# A helical minibinder against bacterial archease

This site on bacterial archease poses a problem of mixed chemistry. One helix presents greasy and charged side chains close together, with more charges on the strands and loops nearby. A binder has to cover the nonpolar surface without leaving those charges short of water or partners.

Target: MRYRYIDHTSDLGVEIYGQNLEALFANSLFAIFDNILDLNTVAIKETRKIELSGSTTEDLLMDWLRELVFIFATQFFIAKQVDQIVIKDNKLSAQISGERFDAARHKIKIEIKTPTYYMFKIDQTDKGYQATVVFDV

Starting minibinder: MTLFEKVVAYMMALTDEQSEKLKKVVDAAPDDNSKAIIAYLMKYITDEDARNYLLANKDDPAFARNLKSVGILFYYRHERKRRERKAAQ

The two are predicted to dock like this:
């Protein structure tokens, strides 16, 4: 299971899972775009590179989520998958792939404005990592 | 490169002071009215196609919601870039 919804009445709240940090970040991308539209309608046509550095793992995850939403909001780029991701020494380097939104083929389910720090956390579990994120929609 | 992407490129070229002022304009703007944000950006946009694009969309509430969201996300990105510059010193 990559993510599940948490009980939240006005925003989009998710709990995201990963056996390691790279999987956690990849599944967080999936959680965003799986909620924006039907990923079965998305082809792999273009790539984007994301490079970030942060002071903590939580700050790095927040910056990752913000960059994904920013790329969608500015370029209408729908990220279907993470091709490569390396997280080491609070630095992230990743390649993602998908395509630009096409009104003839894609239908937006929800609009995500920003990830928030409300209830935001990363926990270690016996199965790896778990993150809680609430998005303003 | 779309005309909206061109507008974003002008935003990314703003100075730190100009970006801080943009944050104040974005925060004060209604979700469904882009006129104040457009007026601020027009001070710095010189490309006529980009200017005409903003004017053509000034009364569109969906455009206003997206522009405000982009402004909020731009500021978080701006602050991250400032932090990264300080850490490199």
């Amino acid at each position: 299971m990559r993510y599940r919804y948490i009980d939240h009445t006005s925003d989009l709240g998710v709990e995201i899972y990963g056996q390691n940090l790279e999987a956690l970040f990849a599944n967080s991308l999936f959680a965003i775009f799986d909620n924006i539209l039907d990923l079965n309608t998305v082809a792999i046509k273009e790539t984007r590179k994301i490079e970030l550095s942060g002071s903590t793992t939580e700050d790095l995850l927040m910056d990752w989520l913000r960059e994904l939403v920013f790329i969608f909001a500015t370029q209408f780029f729908i990220a279907k998958q993470v091709d490569q991701i390396v997280i080491k020494d609070n630095k992230l380097s990743a390649q993602i792939s998908g395509e630009r939104f096409d009104a003839a083929r894609h239908k937006i389910k929800i609009e995500i404005k920003t990830p928030t720090y409300y209830m935001f956390k990363i926990d270690q579990t016996d199965k790896g990592y778990q993150a809680t994120v609430v998005f303003d929609v | 490169m779309t005309l909206f992407e061109k507008v974003v490129a002008y935003m990314m070229a703003l100075t730190d002071e100009q970006s801080e002022k943009l944050k104040k304009v974005v925060d004060a703007a209604p979700d469904d009215n882009s006129k104040a944000i457009i007026a601020y950006l027009m001070k710095y946009i010189t490309d006529e196609d980009a200017r005409n694009y903003l004017l053509a969309n000034k009364d569109d509430p969906a455009f206003a919601r997206n522009l405000k969201s982009v402004g909020i996300l731009f500021y978080y990105r701006h602050e991250r870039k400032r932090r990264e510059r300080k850490a490199a010193q």

All structures and binding changes here come from computation, and none is measured in the lab. Each step makes its swaps in the template, the best design so far, and is compared with it.

At the start, binder helix 5 lies across target Val69, Phe70, Ala73 and Thr74, and its arginines pair with target Asp63 and Glu67. Helix 1 meets target Thr74, Gln75 and Arg100, while binder Asp31 reaches from a loop to target Lys113.

## The far end of helix 5

Applied to the starting binder, Y76Q/R83N is predicted to be detrimental to binding. Binder Tyr76 rests against target Arg66; glutamine keeps that contact and adds hydrogen bonds to target Arg66 and Thr114. However, Asn83 loses the arginine's salt bridge to target Asp63, and binder Leu73 leaves target Thr114. The new hydrogen bonds apparently do not make up for what is lost.

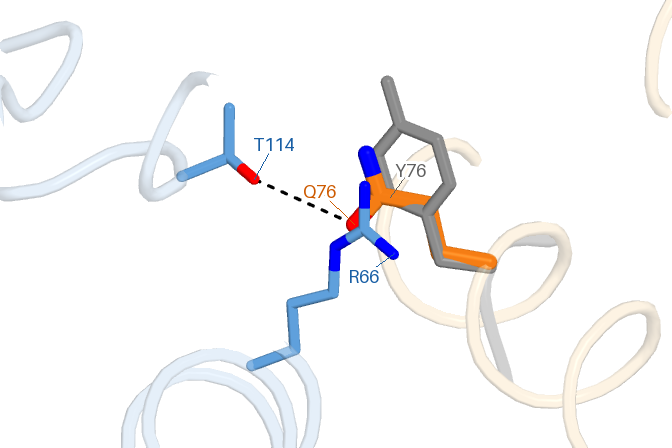
Y76Q beside target Arg66 and Thr114, with the old side chain gray, the new one orange and target residues blue. Only one of the repeated predictions is pictured each time, with dashes for its possible hydrogen bonds; the description keeps to bonds found in a majority of the models.

With V8L/Y76S/R80L/R83Y, predicted binding weakens sharply. The pose changes, and binder residue 8, in helix 1, moves from target Thr74 to Phe76. The helix 5 swaps give up packing against target Leu52 and Arg66 and salt bridges to target Asp63 and Glu67. Removing both positive charges opposite an acidic patch is a plausible cause.

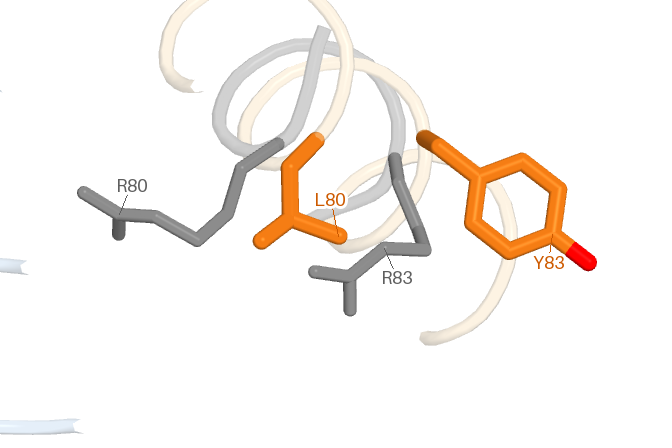
R80L and R83Y in an overlay of the two designs, with no target residue near enough to draw.

## Around target Phe70 and Thr74

The next mutant, T15S/F74Y, is predicted to be affinity-enhancing. Binder residue 15, in a loop, has no lasting target contact, and residue 74 in helix 5 only grazes target Phe70 with either ring. Elsewhere, binder Ile72 gains target Lys113, while binder Arg83 and Glu84 lose their bonds to target Asp63 and Ser53. These contacts do not explain the gain. Both swaps enter the template.

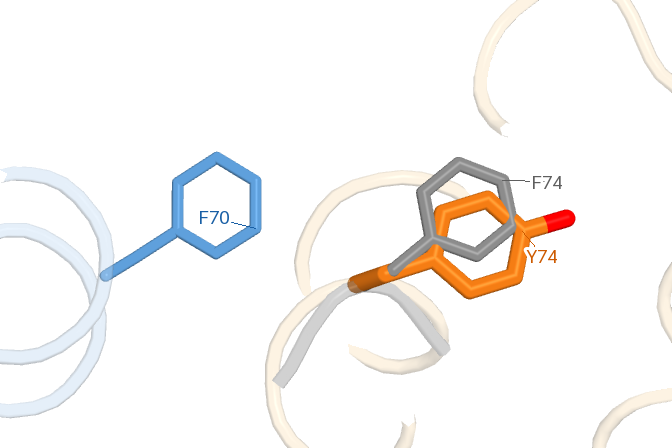
F74Y beside target Phe70.

Per the model, V8S/Y74N probably impairs recognition of the target severely. The variant cannot be placed reliably. In the template, binder Val8 sits against target Thr74 and binder Tyr74 skirts target Phe70. Small polar replacements may strip nonpolar surface from both the interface and the binder's core.

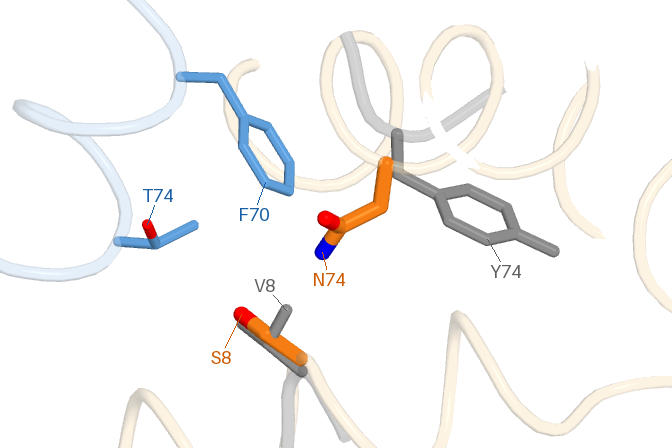
V8S and Y74N in an overlay with the template, near target Phe70 and Thr74.

Modeling suggests that, upon F4Y/V8E/R77F/E84I, the binder loses much of its affinity. No dependable complex emerges. The swaps add polarity at binder Phe4 and Val8, which cover target Thr74, and remove the charge that binder Arg77 offers target Glu67. Either could hurt, whereas binder Glu84 has little contact to lose.

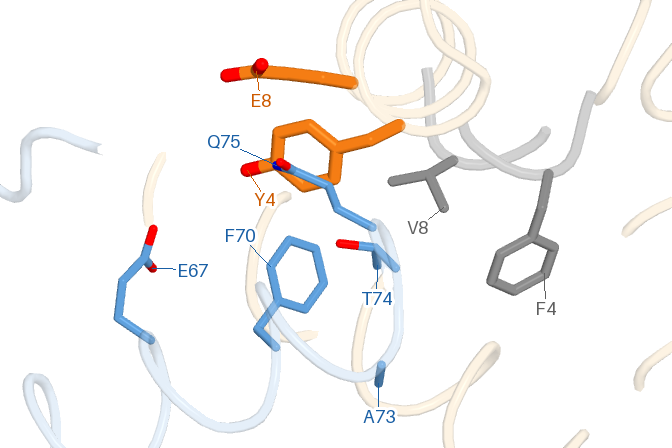
F4Y and V8E in an overlay with the template, near target Phe70, Ala73, Thr74 and Gln75.

## Along the length of helix 5

The N66G/R80E mutation is expected to compromise affinity heavily. Its binding mode is uncertain. In the template, binder Asn66 hydrogen-bonds to the backbone of target Ala73, and binder Arg80 touches target Leu52 and pairs with Glu67. Glutamate would face a like charge, and glycine may loosen the helix.

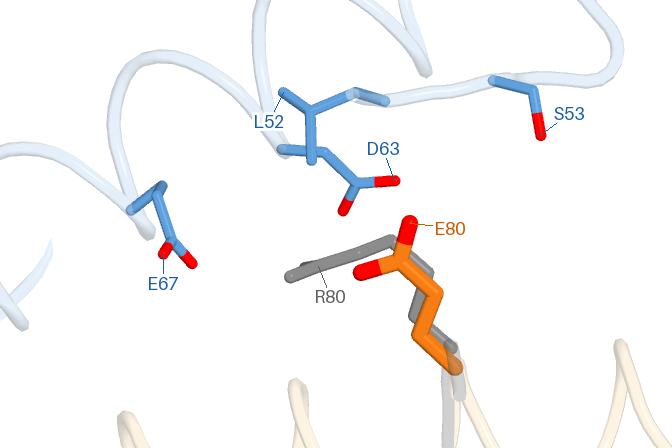
R80E in an overlay with the template, near target Leu52, Ser53, Asp63 and Glu67.

Applied to the template, A62G/S69A is predicted to be highly detrimental. Again the model finds no convincing placement. Binder Ser69 normally nestles against target Lys113 and hydrogen-bonds to its backbone, which an alanine side chain cannot do. Binder Ala62 has no regular target contact, but glycine there could destabilize helix 5.

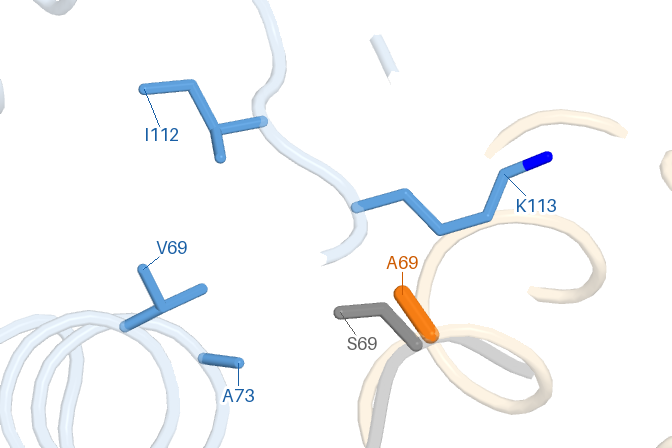
S69A in an overlay with the template, near target Val69, Ala73, Ile112 and Lys113.

With A13R/Y40F/N66R/R82L, computed binding holds steady. Of the swapped binder residues, only 66 engages the target: arginine keeps the bond to the backbone of target Ala73 and also reaches target Phe76. Binder Arg83 regains target Asp63, but binder Ser69 and Ile72 lose packing around target Lys113 and Thr114. Gains and losses seem to cancel, and the template stays unchanged.

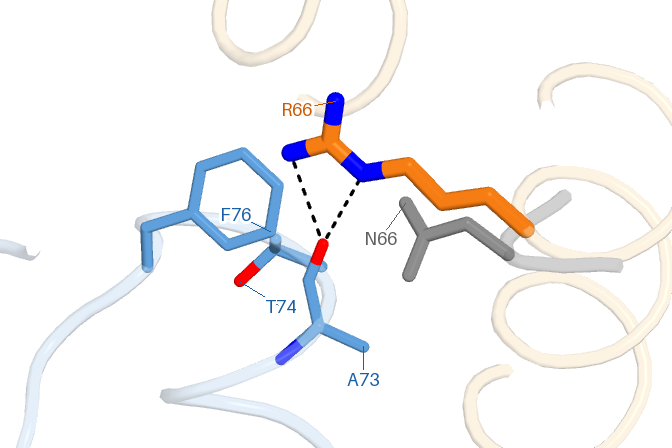
N66R beside target Ala73, Thr74 and Phe76.

The mutant R77T/R80K is classed by prediction as strongly affinity-reducing. Both original binder arginines pair with target Glu67 while leaning on nonpolar neighbors, target Phe70 and Leu52. In the variant's altered pose, Thr77 just brushes target Ala73 and Lys80 finds no stable partner. Keeping a positive charge at 80 is not enough in this combination.

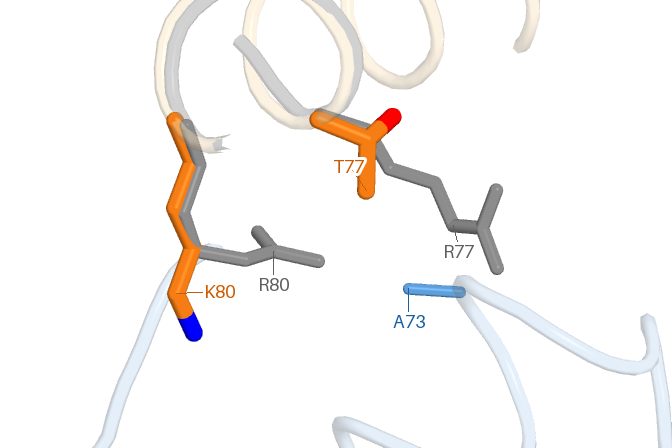
R77T and R80K in an overlay of the two designs, near target Ala73.

Per the model, N66Y/S69W/L73Y/Y76W probably does serious harm to recognition. The complex is too uncertain to read contacts from. All these swaps enlarge the binding face of helix 5, where binder Leu73 fits among target Arg66, Val69, Phe70 and Thr114. Crowding is a reasonable guess, though no single swap can be blamed.

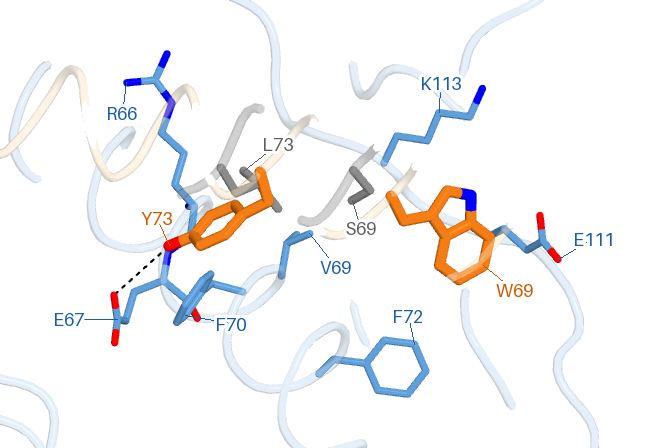
L73Y and S69W near target residues including Arg66, Val69, Phe70 and Lys113.

Modeling suggests a large loss of affinity upon Y76Q/R77A. The binder repositions: residue 76 moves from target Arg66 to Lys113, and Ala77 touches target Phe70 and Ala73 but cannot pair with target Glu67. Y76Q does less damage alongside R83N, which points toward Arg77 as an anchor.

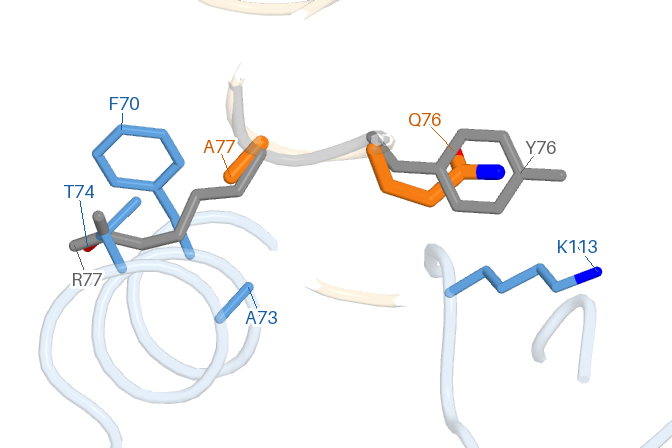
Y76Q and R77A in an overlay of the two designs, near target Phe70, Ala73, Thr74 and Lys113.

## The edges at target Arg100 and Lys113

The E5K/N66S mutation is predicted to compromise affinity badly. No trustworthy arrangement is found. Binder Glu5 lies against target Gln75 and forms a salt bridge with target Arg100, so lysine would turn attraction into repulsion. Serine may also be too short to reach the backbone of target Ala73 as binder Asn66 does.

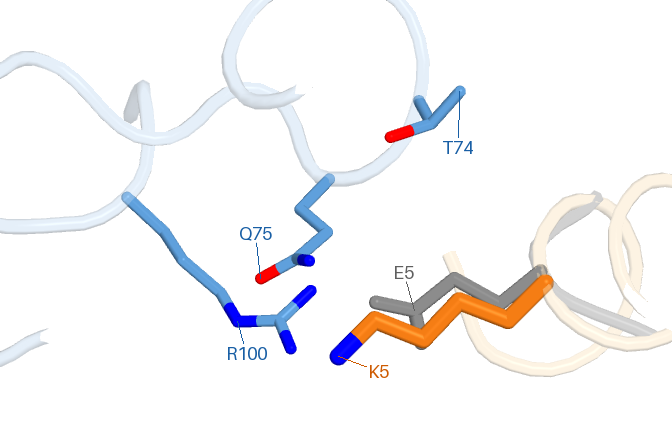
E5K in an overlay with the template, near target Thr74, Gln75 and Arg100.

Applied to this binder, F4L/E5F is expected to be very detrimental. Docking is again unresolved. Leucine removes the binder ring that covers target Thr74, and phenylalanine offers no charge to target Arg100. Together with the previous step, this suggests that an acid at 5 matters, although neither step isolates it.

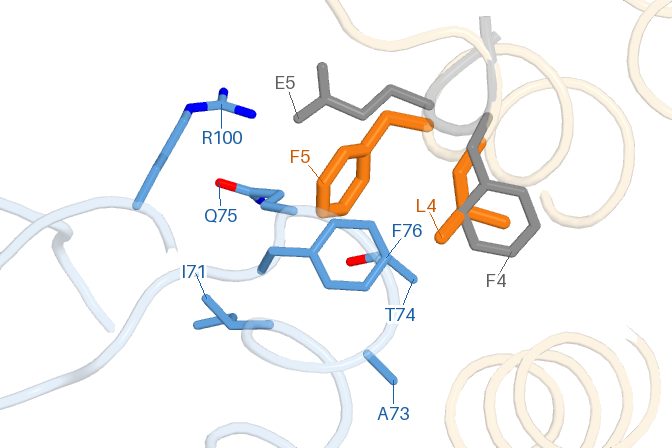
F4L and E5F in an overlay with the template, near target Thr74, Gln75, Phe76 and Arg100.

With S69W/I72T, modeled binding stays about level. Binder Trp69 keeps serine's bond to the backbone of target Lys113 and spreads onto target Val69 and Ala73, so bulk can fit here. Thr72 gives up isoleucine's contacts with target Lys113 and Thr114. Binder Phe4, Asp31 and Asn66 also lose contacts, while binder Arg83 and Glu84 regain target Asp63 and Ser53. The trade is not carried forward.

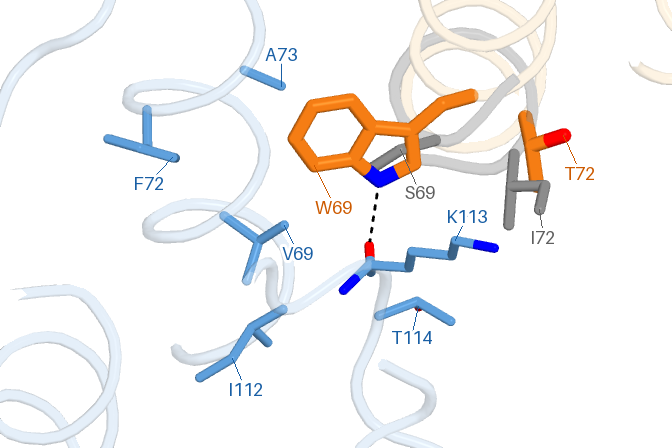
S69W and I72T near target Val69, Ala73, Lys113 and Thr114.

## The helices behind the binding face

The mutant K21E/K35R/A36P/N52A is computed to be affinity-enhancing. These positions, in binder helices 2, 3 and 4, make no persistent target contact before or after. The only interface change is that binder Ile72 releases target Lys113, so any benefit is presumably indirect, perhaps through the fold. The whole set joins the template.

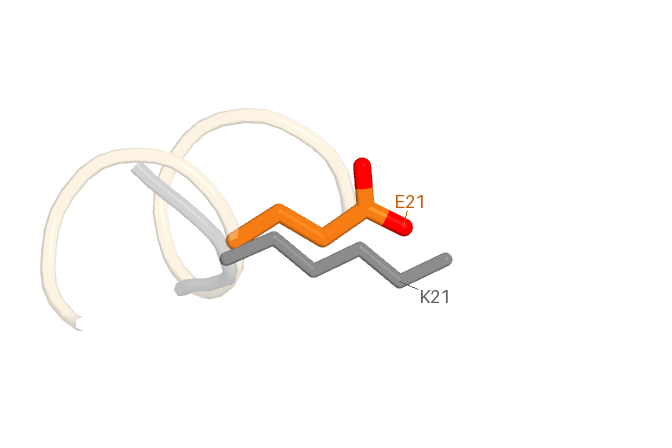
K21E, with no target residue near enough to draw.

Per the model, M12D/M42E probably impairs recognition greatly. Binder Met12 in helix 1 only skims target Phe70, Met42 in helix 3 has no lasting contact, and neither acid engages the target. Lost contacts explain little; the charges may instead disturb the binder's own nonpolar packing.

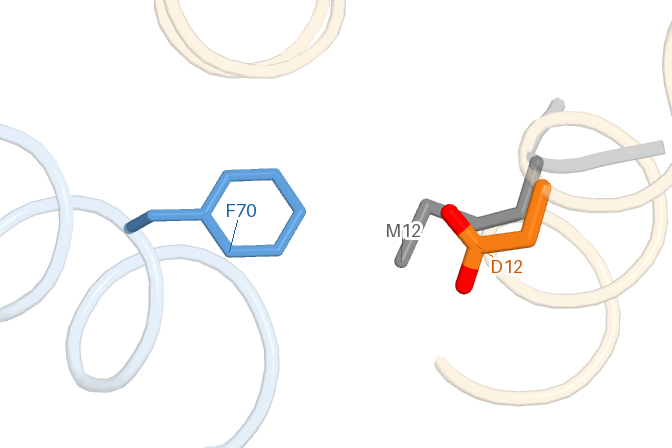
M12D near target Phe70.

## The resulting interface

The best design carries T15S/K21E/K35R/A36P/N52A/F74Y. It is predicted to bind far better than the starting binder, and its interface is modeled with confidence.

Final minibinder: MTLFEKVVAYMMALSDEQSEELKKVVDAAPDDNSRPIIAYLMKYITDEDARAYLLANKDDPAFARNLKSVGILYYYRHERKRRERKAAQ

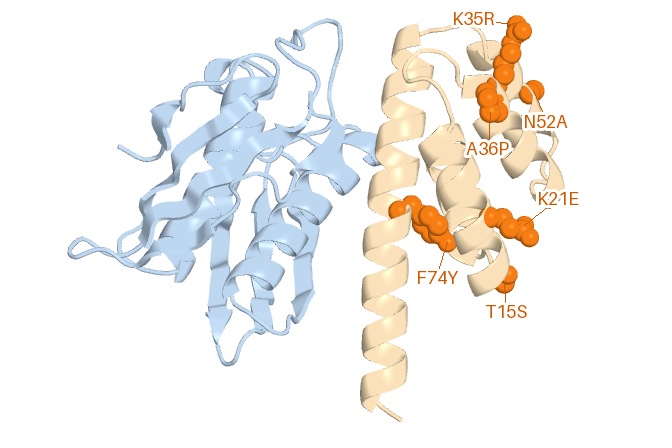
The final complex, with the target pale blue, the binder pale orange and side chains that differ from the start as orange spheres.

The predictions favor a nonpolar center flanked by matched charges, though grouped swaps leave individual roles inferred. Binder Phe4, Val8, Val70 and Leu73 cover the target helix from Val69 to Thr74, and binder Tyr76 lies against target Arg66. Binder Arg77 and Arg80 supply long, positive side chains for target Glu67, while the Arg83 salt bridge appears dispensable. At the edges, binder Glu5, Asp31 and Arg65 pair with target Arg100, Lys113 and Glu111, respectively.

Binder positions 66 and 69 seem to need hydrogen bonds to the target backbone, with Asn or Arg accepted at 66 and Ser or Trp at 69. The predictions argue against reversing interface charges, replacing Arg77 or Arg80, enlarging several central residues at once, putting glycine in helix 5, and placing polar residues at 8 or acids at 12 and 42.